User: A tryptophan sits on a helix of my target, an acylphosphatase from Desulfuromonadales, at the site where a nanobody is modelled.

Target sequence: MSCFAHQYADEDYLRVLLTIRGQVQGVSFRKQALKRALELNVSGWIKNLDDGSVQGCLEGAAPDVEELLQWCSLGPEPARVQSIESEFHDYAGEFDGFYIIYPD

Starting nanobody: QVQLVESGGGSVQAGGSLRLSCAASGNISSIFILGWFRQGPGKEREGVASILIRYGRPYYTDSVKGRFTISQDNAKNTIYLQMNSLKPEDTAMYFCAGYQLTRRGSARAEWNDYWGRGTQVTVSS

Computed backbone of the complex, before any changes:
Amino acid sequence: MSCFAHQYADEDYLRVLLTIRGQVQGVSFRKQALKRALELNVSGWIKNLDDGSVQGCLEGAAPDVEELLQWCSLGPEPARVQSIESEFHDYAGEFDGFYIIYPD
Amino acid sequence: QVQLVESGGGSVQAGGSLRLSCAASGNISSIFILGWFRQGPGKEREGVASILIRYGRPYYTDSVKGRFTISQDNAKNTIYLQMNSLKPEDTAMYFCAGYQLTRRGSARAEWNDYWGRGTQVTVSS
């Protein structure tokens, strides 16, 4: 029998802070993530960090956030995602959309 | 602990097919994404395909879309990568990867990734 199980119910709402490492800047990662987030009704933000990684905060229904995380694990075609680190927190309802954050 | 074991690699001529398997074992109940990455000679590792376990939803990079198919057999705790119309550019070490999310208290969860040792795929002209 399958041992795979899901940690969250479909009606749960999630808040995720993630860091995506690899060749992930300069490859339209943030723009494509914005497009996917809007399609999936995921709110939050995404930004480039000085160390070359991409950081984001995702809020939404569990299935939608999980699908966006699945996309992030591969990224857009030019990207070379090597790893994702994340922290999961209780949903706060903090955001009314999804935004790219620029330094300065 | 989670163990991922790849198999099915080998040598094939361009245009041929191979099917890779990744068997998962150990504490796999909280694995929610399984997938395939590859690393070609002199290249960085790149994603190939993944499957969202709960729904069986596949995702593919553009370079393999239409040629590769990821699937799962939950009775065997195994995912597969059917690779058709292989090209020399597909030559790489193929790794199975899994993402585990374990809840830690009310406000936190622990994220872990697991990697197999890889299986070599070589496509000759």

How do the two meet?

Reply: The structures and binding effects here are all model predictions, so experiments could tell a different story. Numbering runs sequentially along each chain, without an antibody scheme. That tryptophan is the target's Trp71, and the binder's CDR2 lies against its helix, near the acidic Glu66 and Glu67. CDR1 meets the target's N-terminal loop, while CDR3 reaches the strand running through Ile84 and Phe88.

User: The first design has Y55R in CDR2, with G105S and W111Y in CDR3. What happens?

Reply: The binder's Tyr55 hydrogen-bonds to target Asp10 and rests on Pro63. Its Gly105 has no steady partner, and its Trp111 lies against target Ile84 and Ser86. Predicted affinity increases, making this the baseline. Arg55 stays beside target Pro63 and forms a salt bridge with Asp10, while Ser105 and Tyr111 make no lasting contact. A positive charge plausibly suits this acidic patch, though the mutations share the credit.

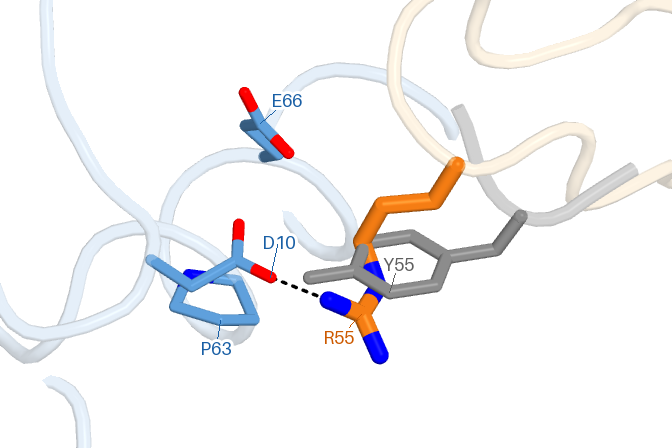
Y55R near target Asp10, Pro63 and Glu66, with the old side chain gray, the new one orange and target residues blue. Each close-up shows one of several predicted models, with close polar atoms joined by dashes; the description keeps to bonds found in a majority of the models.

User: What about G26I and I28L in CDR1, together with Y99F in CDR3?

Reply: Binder Gly26 has no regular contact, Ile28 touches target Cys3 and Phe4, and Tyr99 touches target Ser73 and Ile84. Predicted binding is weaker, so the baseline stays. The binder shifts, neither Ile26 nor Leu28 engages, and Phe99 keeps only target Ser73. Neighbouring binder residues also let go of target Phe4 and His6, so a loosened hold on the N-terminal loop may be responsible.

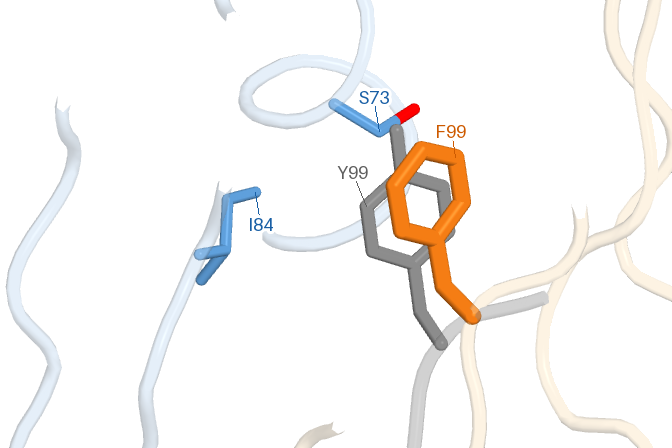
Y99F with target Ser73 and Ile84.

User: And F32L, L52I and Y99L, one in each CDR?

Reply: Phe32 leans on the target's Leu69, Leu52 on its Glu66 and Gln70, and Tyr99 on its Ser73 and Ile84. The combination is predicted to be advantageous and becomes the baseline. Leu32 meets target Glu66, Ile52 adds Glu67, and Leu99 retains Ile84. Binder Ile33 gains target Leu69, although Arg55 loses its bridge to Asp10. These compact aliphatic side chains may fit the helix more closely.

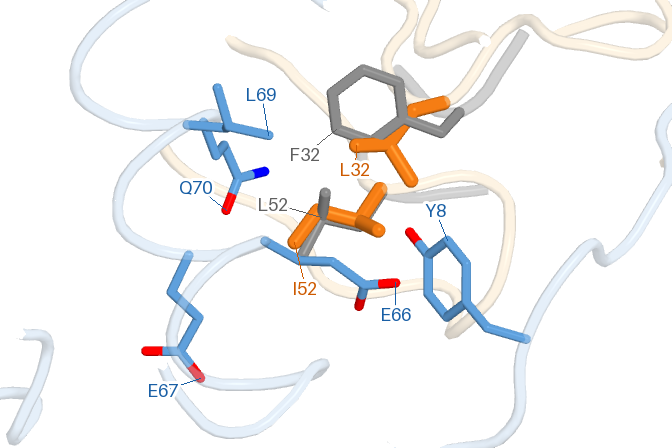
L52I and F32L with target Tyr8, Glu66, Glu67, Leu69 and Gln70.

User: Suppose I make I33N in CDR1, plus L101Y and R103S in CDR3?

Reply: Ile33 covers target Leu69 and Gln70. Leu101 nestles among target residues including Tyr8, Val16 and Phe88, and Arg103 touches Phe88 and pairs with Asp90. Predicted affinity decreases sharply, and the design is dropped. No reliable binding arrangement emerges, so there are no new contacts to read. Lost hydrophobic contact, crowding by tyrosine and a missing salt bridge are all possible causes.

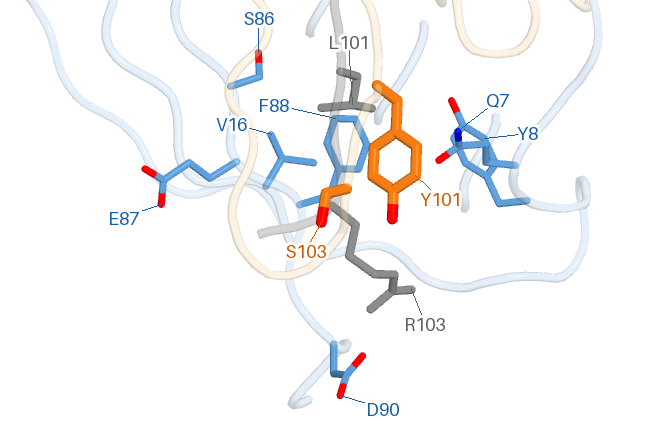
L101Y and R103S with target residues including Tyr8, Val16, Phe88 and Asp90.

User: How do E110V, N112D and D113L fare, late in CDR3?

Reply: All face the target's strand: Glu110 grazes Glu85, Asn112 brushes Ser83 through Glu85, and Asp113 touches Ser83. Predicted binding is stronger, and these mutations are carried forward. The binder repositions, with Val110 against target Glu85 and Glu87, and Leu113 against Ile84, to which it also hydrogen-bonds backbone to backbone. Binder Leu32 gains target Phe88 as CDR1 releases Cys3 and Phe4. Better strand contact seems to outweigh putting Asp112 near the like-charged target Glu85.

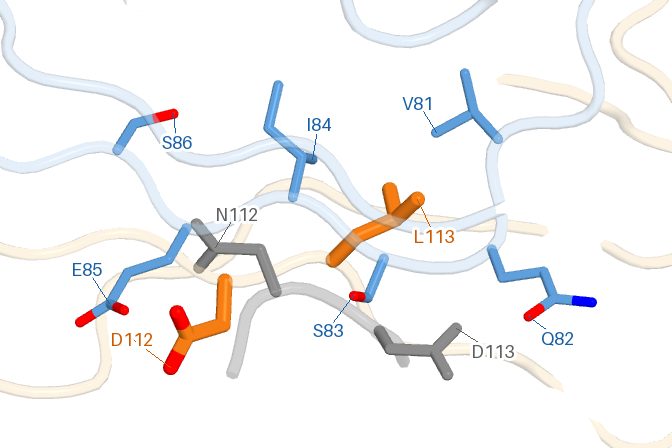
D113L and N112D beside the target strand from Val81 to Ser86.

User: What comes of R54F and Y59K in CDR2, with L99I?

Reply: Arg54 forms salt bridges with target Asp10 and Glu66 and touches Tyr8. Tyr59 spans target Gln70, Trp71 and Leu74, and Leu99 now contacts Leu69. This set is predicted to be very damaging, so the baseline holds. The complex has no dependable modelled arrangement. Phenylalanine cannot replace arginine's charge pairing, which is one possible explanation among these changes.

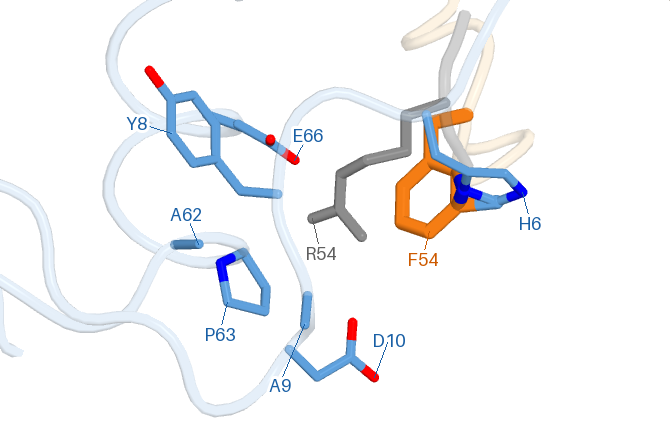
R54F with target residues including Tyr8, Asp10 and Glu66.

User: Next, what about L32A, I51V and L113A?

Reply: Leu32 rests on target Phe88, Ile51 in CDR2 only skims Gln70, and Leu113 holds Ile84. These are expected to hurt badly and are not kept. Val51 behaves much like isoleucine, but neither alanine keeps a steady contact. The binder moves toward the target's N-terminus and loses several strand contacts, suggesting that at least one leucine helps anchor it.

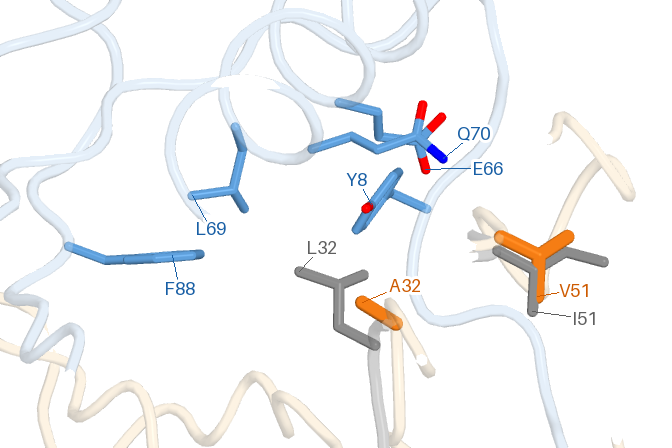
L32A and I51V with target Tyr8, Glu66, Leu69, Gln70 and Phe88.

User: What if I52L and L99Y restore the starting residues, alongside R104S in CDR3?

Reply: Ile52 lies across target Glu66, Glu67 and Gln70, Leu99 touches Leu69, and Arg104 touches Cys3. Predicted affinity is about unchanged, leaving the baseline in place. Leu52 has the same partners, Ser104 has none, and Tyr99 reaches target Ile84 and hydrogen-bonds to Ser86. Positions 52 and 99 apparently allow some choice.

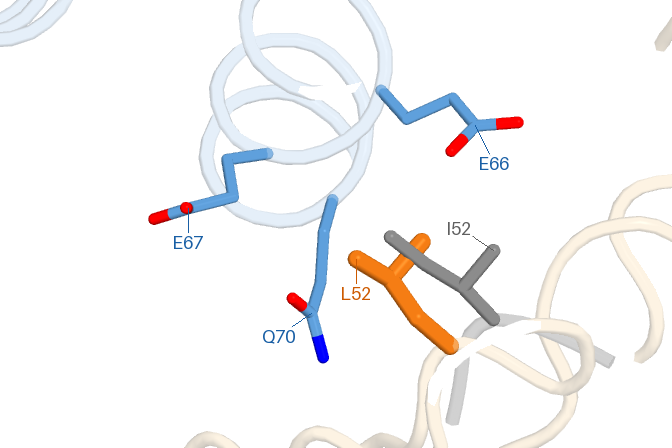
I52L with target Glu66, Glu67 and Gln70.

User: How about I52V and R54Y, with S106I in CDR3?

Reply: Ile52 has those same helix contacts, Arg54 bridges target Asp10 and Glu66, and Ser106 has no stable partner. Here predicted affinity decreases, and the design is set aside. Val52 reaches only target Gln70, Tyr54 turns to Ala5 and His6, and Ile106 stays unengaged. Reduced helix coverage and the missing charge could each contribute.

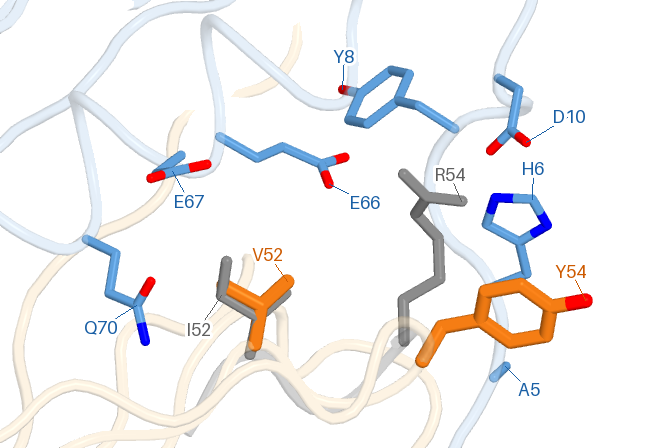
R54Y and I52V with target residues including Ala5, His6, Asp10, Glu66 and Gln70.

User: And R54K, Y59A and R104P together?

Reply: Arg54 pairs with the target's acids, Tyr59 hydrogen-bonds to its Trp71 and touches Gln70 and Leu74, and Arg104 meets its Cys3. The trio is predicted to be tolerated, without displacing the baseline. Lys54 keeps the salt bridge to target Asp10 and hydrogen-bonds to Tyr8's backbone. Ala59 retains only target Gln70, and Pro104 has no steady contact. Position 54 seems to need positive charge more than arginine itself, and the ring at 59 looks dispensable here.

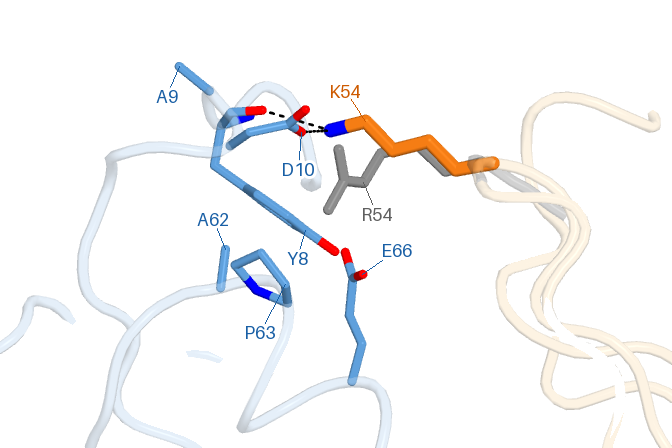
R54K with target residues including Tyr8, Asp10 and Glu66.

User: What do I51T, S106D and D112E do?

Reply: Ile51 hardly reaches target Gln70, Ser106 is unengaged, and Asp112 sits near target Glu85. Predicted binding is essentially the same, so the baseline remains. Thr51 and Asp106 remain peripheral, while Glu112 touches target Glu85 with the like charges still close. Little changes at the interface, which probably explains the result.

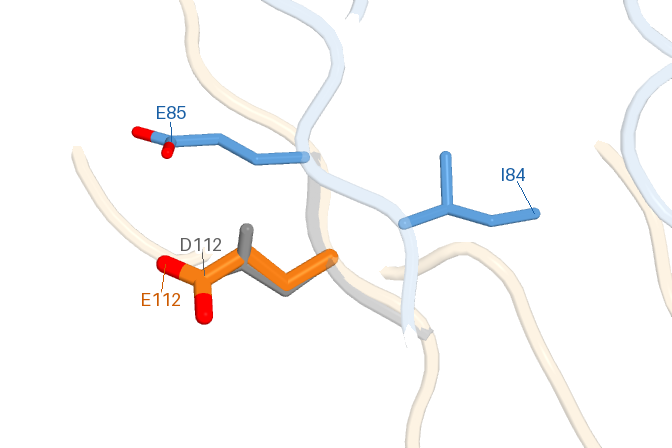
D112E with target Ile84 and Glu85.

User: What does R104S do alone?

Reply: Arg104 contacts Cys3 in the target's N-terminal loop. The mutation is predicted to be neutral and is not adopted. Ser104 merely brushes target Phe4 and Ala5, so the arginine's contact appears to contribute little.

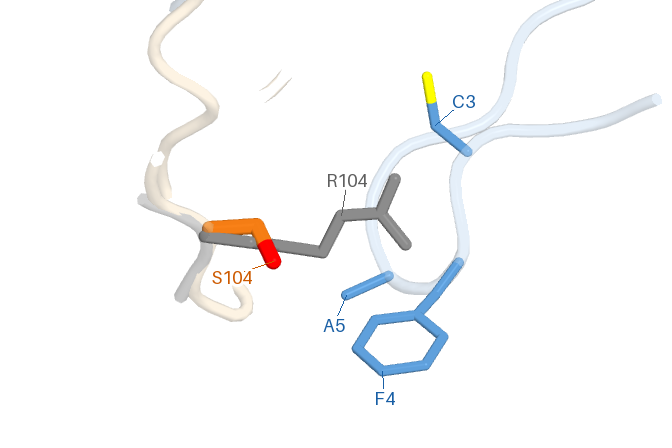
R104S with target Cys3, Phe4 and Ala5.

User: Now R54N, Y59I and D112N?

Reply: Arg54 bridges target Asp10 and Glu66, Tyr59 lies by Trp71, and Asp112 is near Glu85. Predicted binding is much weaker, and the baseline stands. The binder slides toward target Phe4. Asn54 touches only target His6, Ile59 keeps Gln70 and Leu74, and Asn112 scarcely meets the strand. Since alanine was tolerated at 59, the lost charge at 54 is a likelier cause, though it is not isolated.

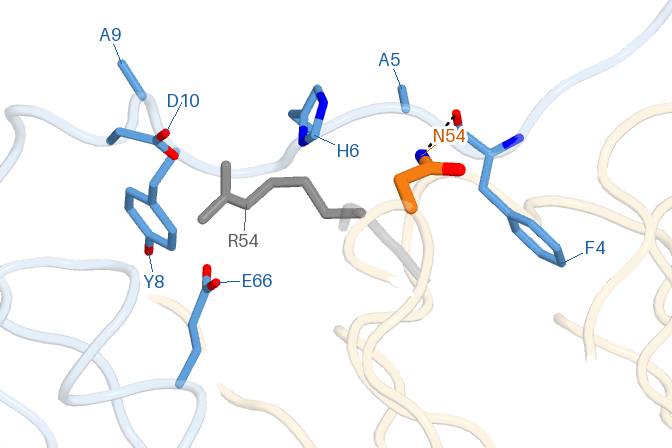
R54N with target residues including Phe4, His6, Asp10 and Glu66.

User: What happens with I33S, R54Y and V110L?

Reply: Ile33 contacts target Leu69 and Gln70, Arg54 the acidic pair and Tyr8, and Val110 the strand's Glu85 and Glu87. A large decrease in affinity is predicted, so none is retained. In a shifted complex, Ser33 loses its contacts and Leu110 keeps only target Glu87. Tyr54 hydrogen-bonds to target Glu66 and Tyr8's backbone. Those bonds probably cannot make up for the lost salt bridges and hydrophobic contact.

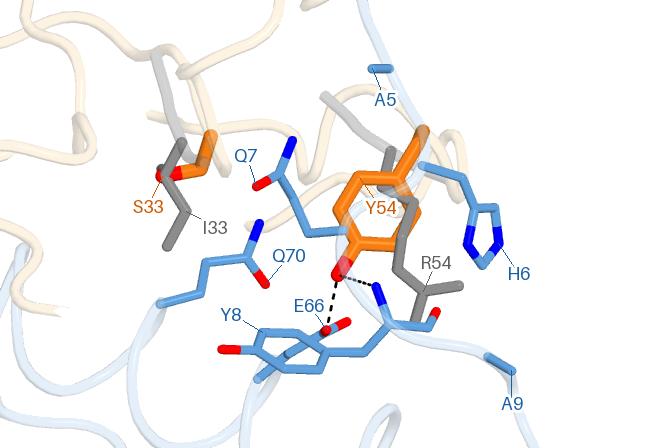
R54Y and I33S with target residues including His6, Tyr8, Glu66 and Gln70.

User: And the reversions R55Y and Y111W, combined with R104S?

Reply: In this baseline, Arg55 pairs with target Glu66 and Glu67, and Arg104 touches Cys3. Tyr111 rests on target Phe88 and shares a backbone hydrogen bond with Ser86. The design is expected to hurt greatly and is discarded. Tyr55 hydrogen-bonds to target Asp10, and Ser104 is unengaged. As the binder shifts, Trp111 meets target Cys3 and Phe4, its backbone now pairing with Ile84. R104S alone was neutral, which points to the lost charge at 55, the altered strand pairing, or both.

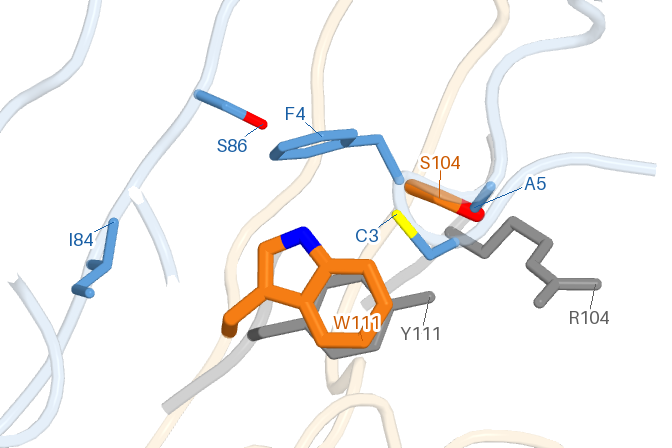
Y111W and R104S with target Cys3, Phe4, Ala5, Ile84 and Ser86, the old binder laid onto the new pose.

User: What about R57S in CDR2, with D112N and L113I?

Reply: Arg57 forms a salt bridge with target Glu67 and hydrogen-bonds to Gln70, though it lies near the positive Arg36. Asp112 neighbours target Glu85, and Leu113 holds Ile84. Predicted affinity falls steeply, so the baseline is kept. Ser57 retains just a backbone hydrogen bond to target Gln70. The binder moves, Asn112 bonds to the backbone of target Ile84 and Ser86, and Ile113 touches Ser83 and Ile84. Binder Leu32 and Ala109 both lose target Phe88, which may compound the missing salt bridge.

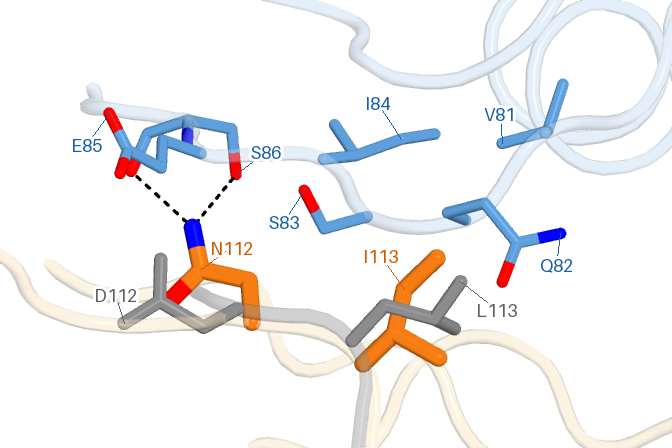
L113I and D112N beside the target strand from Val81 to Ser86.

User: How does Q100A in CDR3 fare by itself?

Reply: Gln100 has no steady contact with the target. The mutation is predicted to be advantageous and joins the baseline. Ala100 makes no contact either, but binder Thr61 gains target Leu74, and Asp112 takes up a hydrogen bond to Ile84's backbone as Leu113 loses its own. The effect looks indirect, perhaps through the shape of the loop, and the contacts do not settle why.

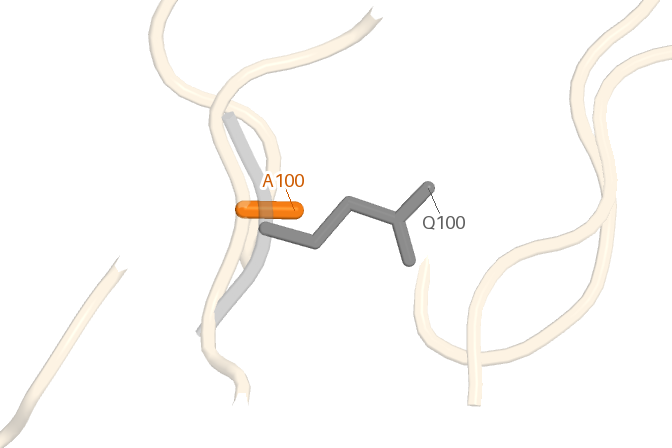
Q100A, with no target residue close enough to be drawn.

User: Which design is best overall, and what does this target want?

Reply: The design with Q100A is best, with much stronger predicted binding than the start and a confidently modelled interface. It carries F32L, L52I, Y55R, Y99L, Q100A, G105S, E110V, W111Y, N112D and D113L.

Final nanobody: QVQLVESGGGSVQAGGSLRLSCAASGNISSILILGWFRQGPGKEREGVASIIIRRGRPYYTDSVKGRFTISQDNAKNTIYLQMNSLKPEDTAMYFCAGLALTRRSSARAVYDLYWGRGTQVTVSS

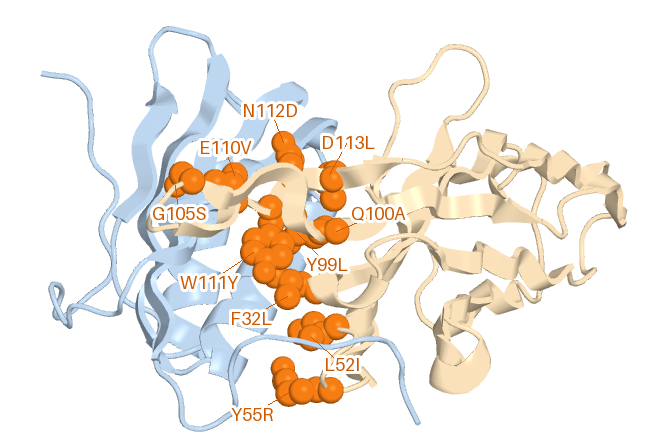
The whole final complex, with the target pale blue, the binder pale orange and side chains that differ from the start as orange spheres.

The predictions favor positive side chains at binder positions 54, 55 and 57, facing target Asp10, Glu66 and Glu67, with lysine an acceptable alternative at 54. Against the helix around target Leu69 and Gln70, they favor Ile33 and isoleucine or leucine at 52. Along the strand, they favor Leu32 and Tyr111 on target Phe88, Val110 by Glu85 and Glu87, and Leu113 on Ile84, with CDR3 pairing backbone to backbone. Alanine is preferred to glutamine at 100, while binder positions 51, 104 and 106 appear permissive.

They argue against removing the CDR2 positive charges, making position 33 polar, or shrinking the leucines at 32 and 113. Most of these preferences are inferred from grouped mutations, so the overall pattern is firmer than the case for any one residue.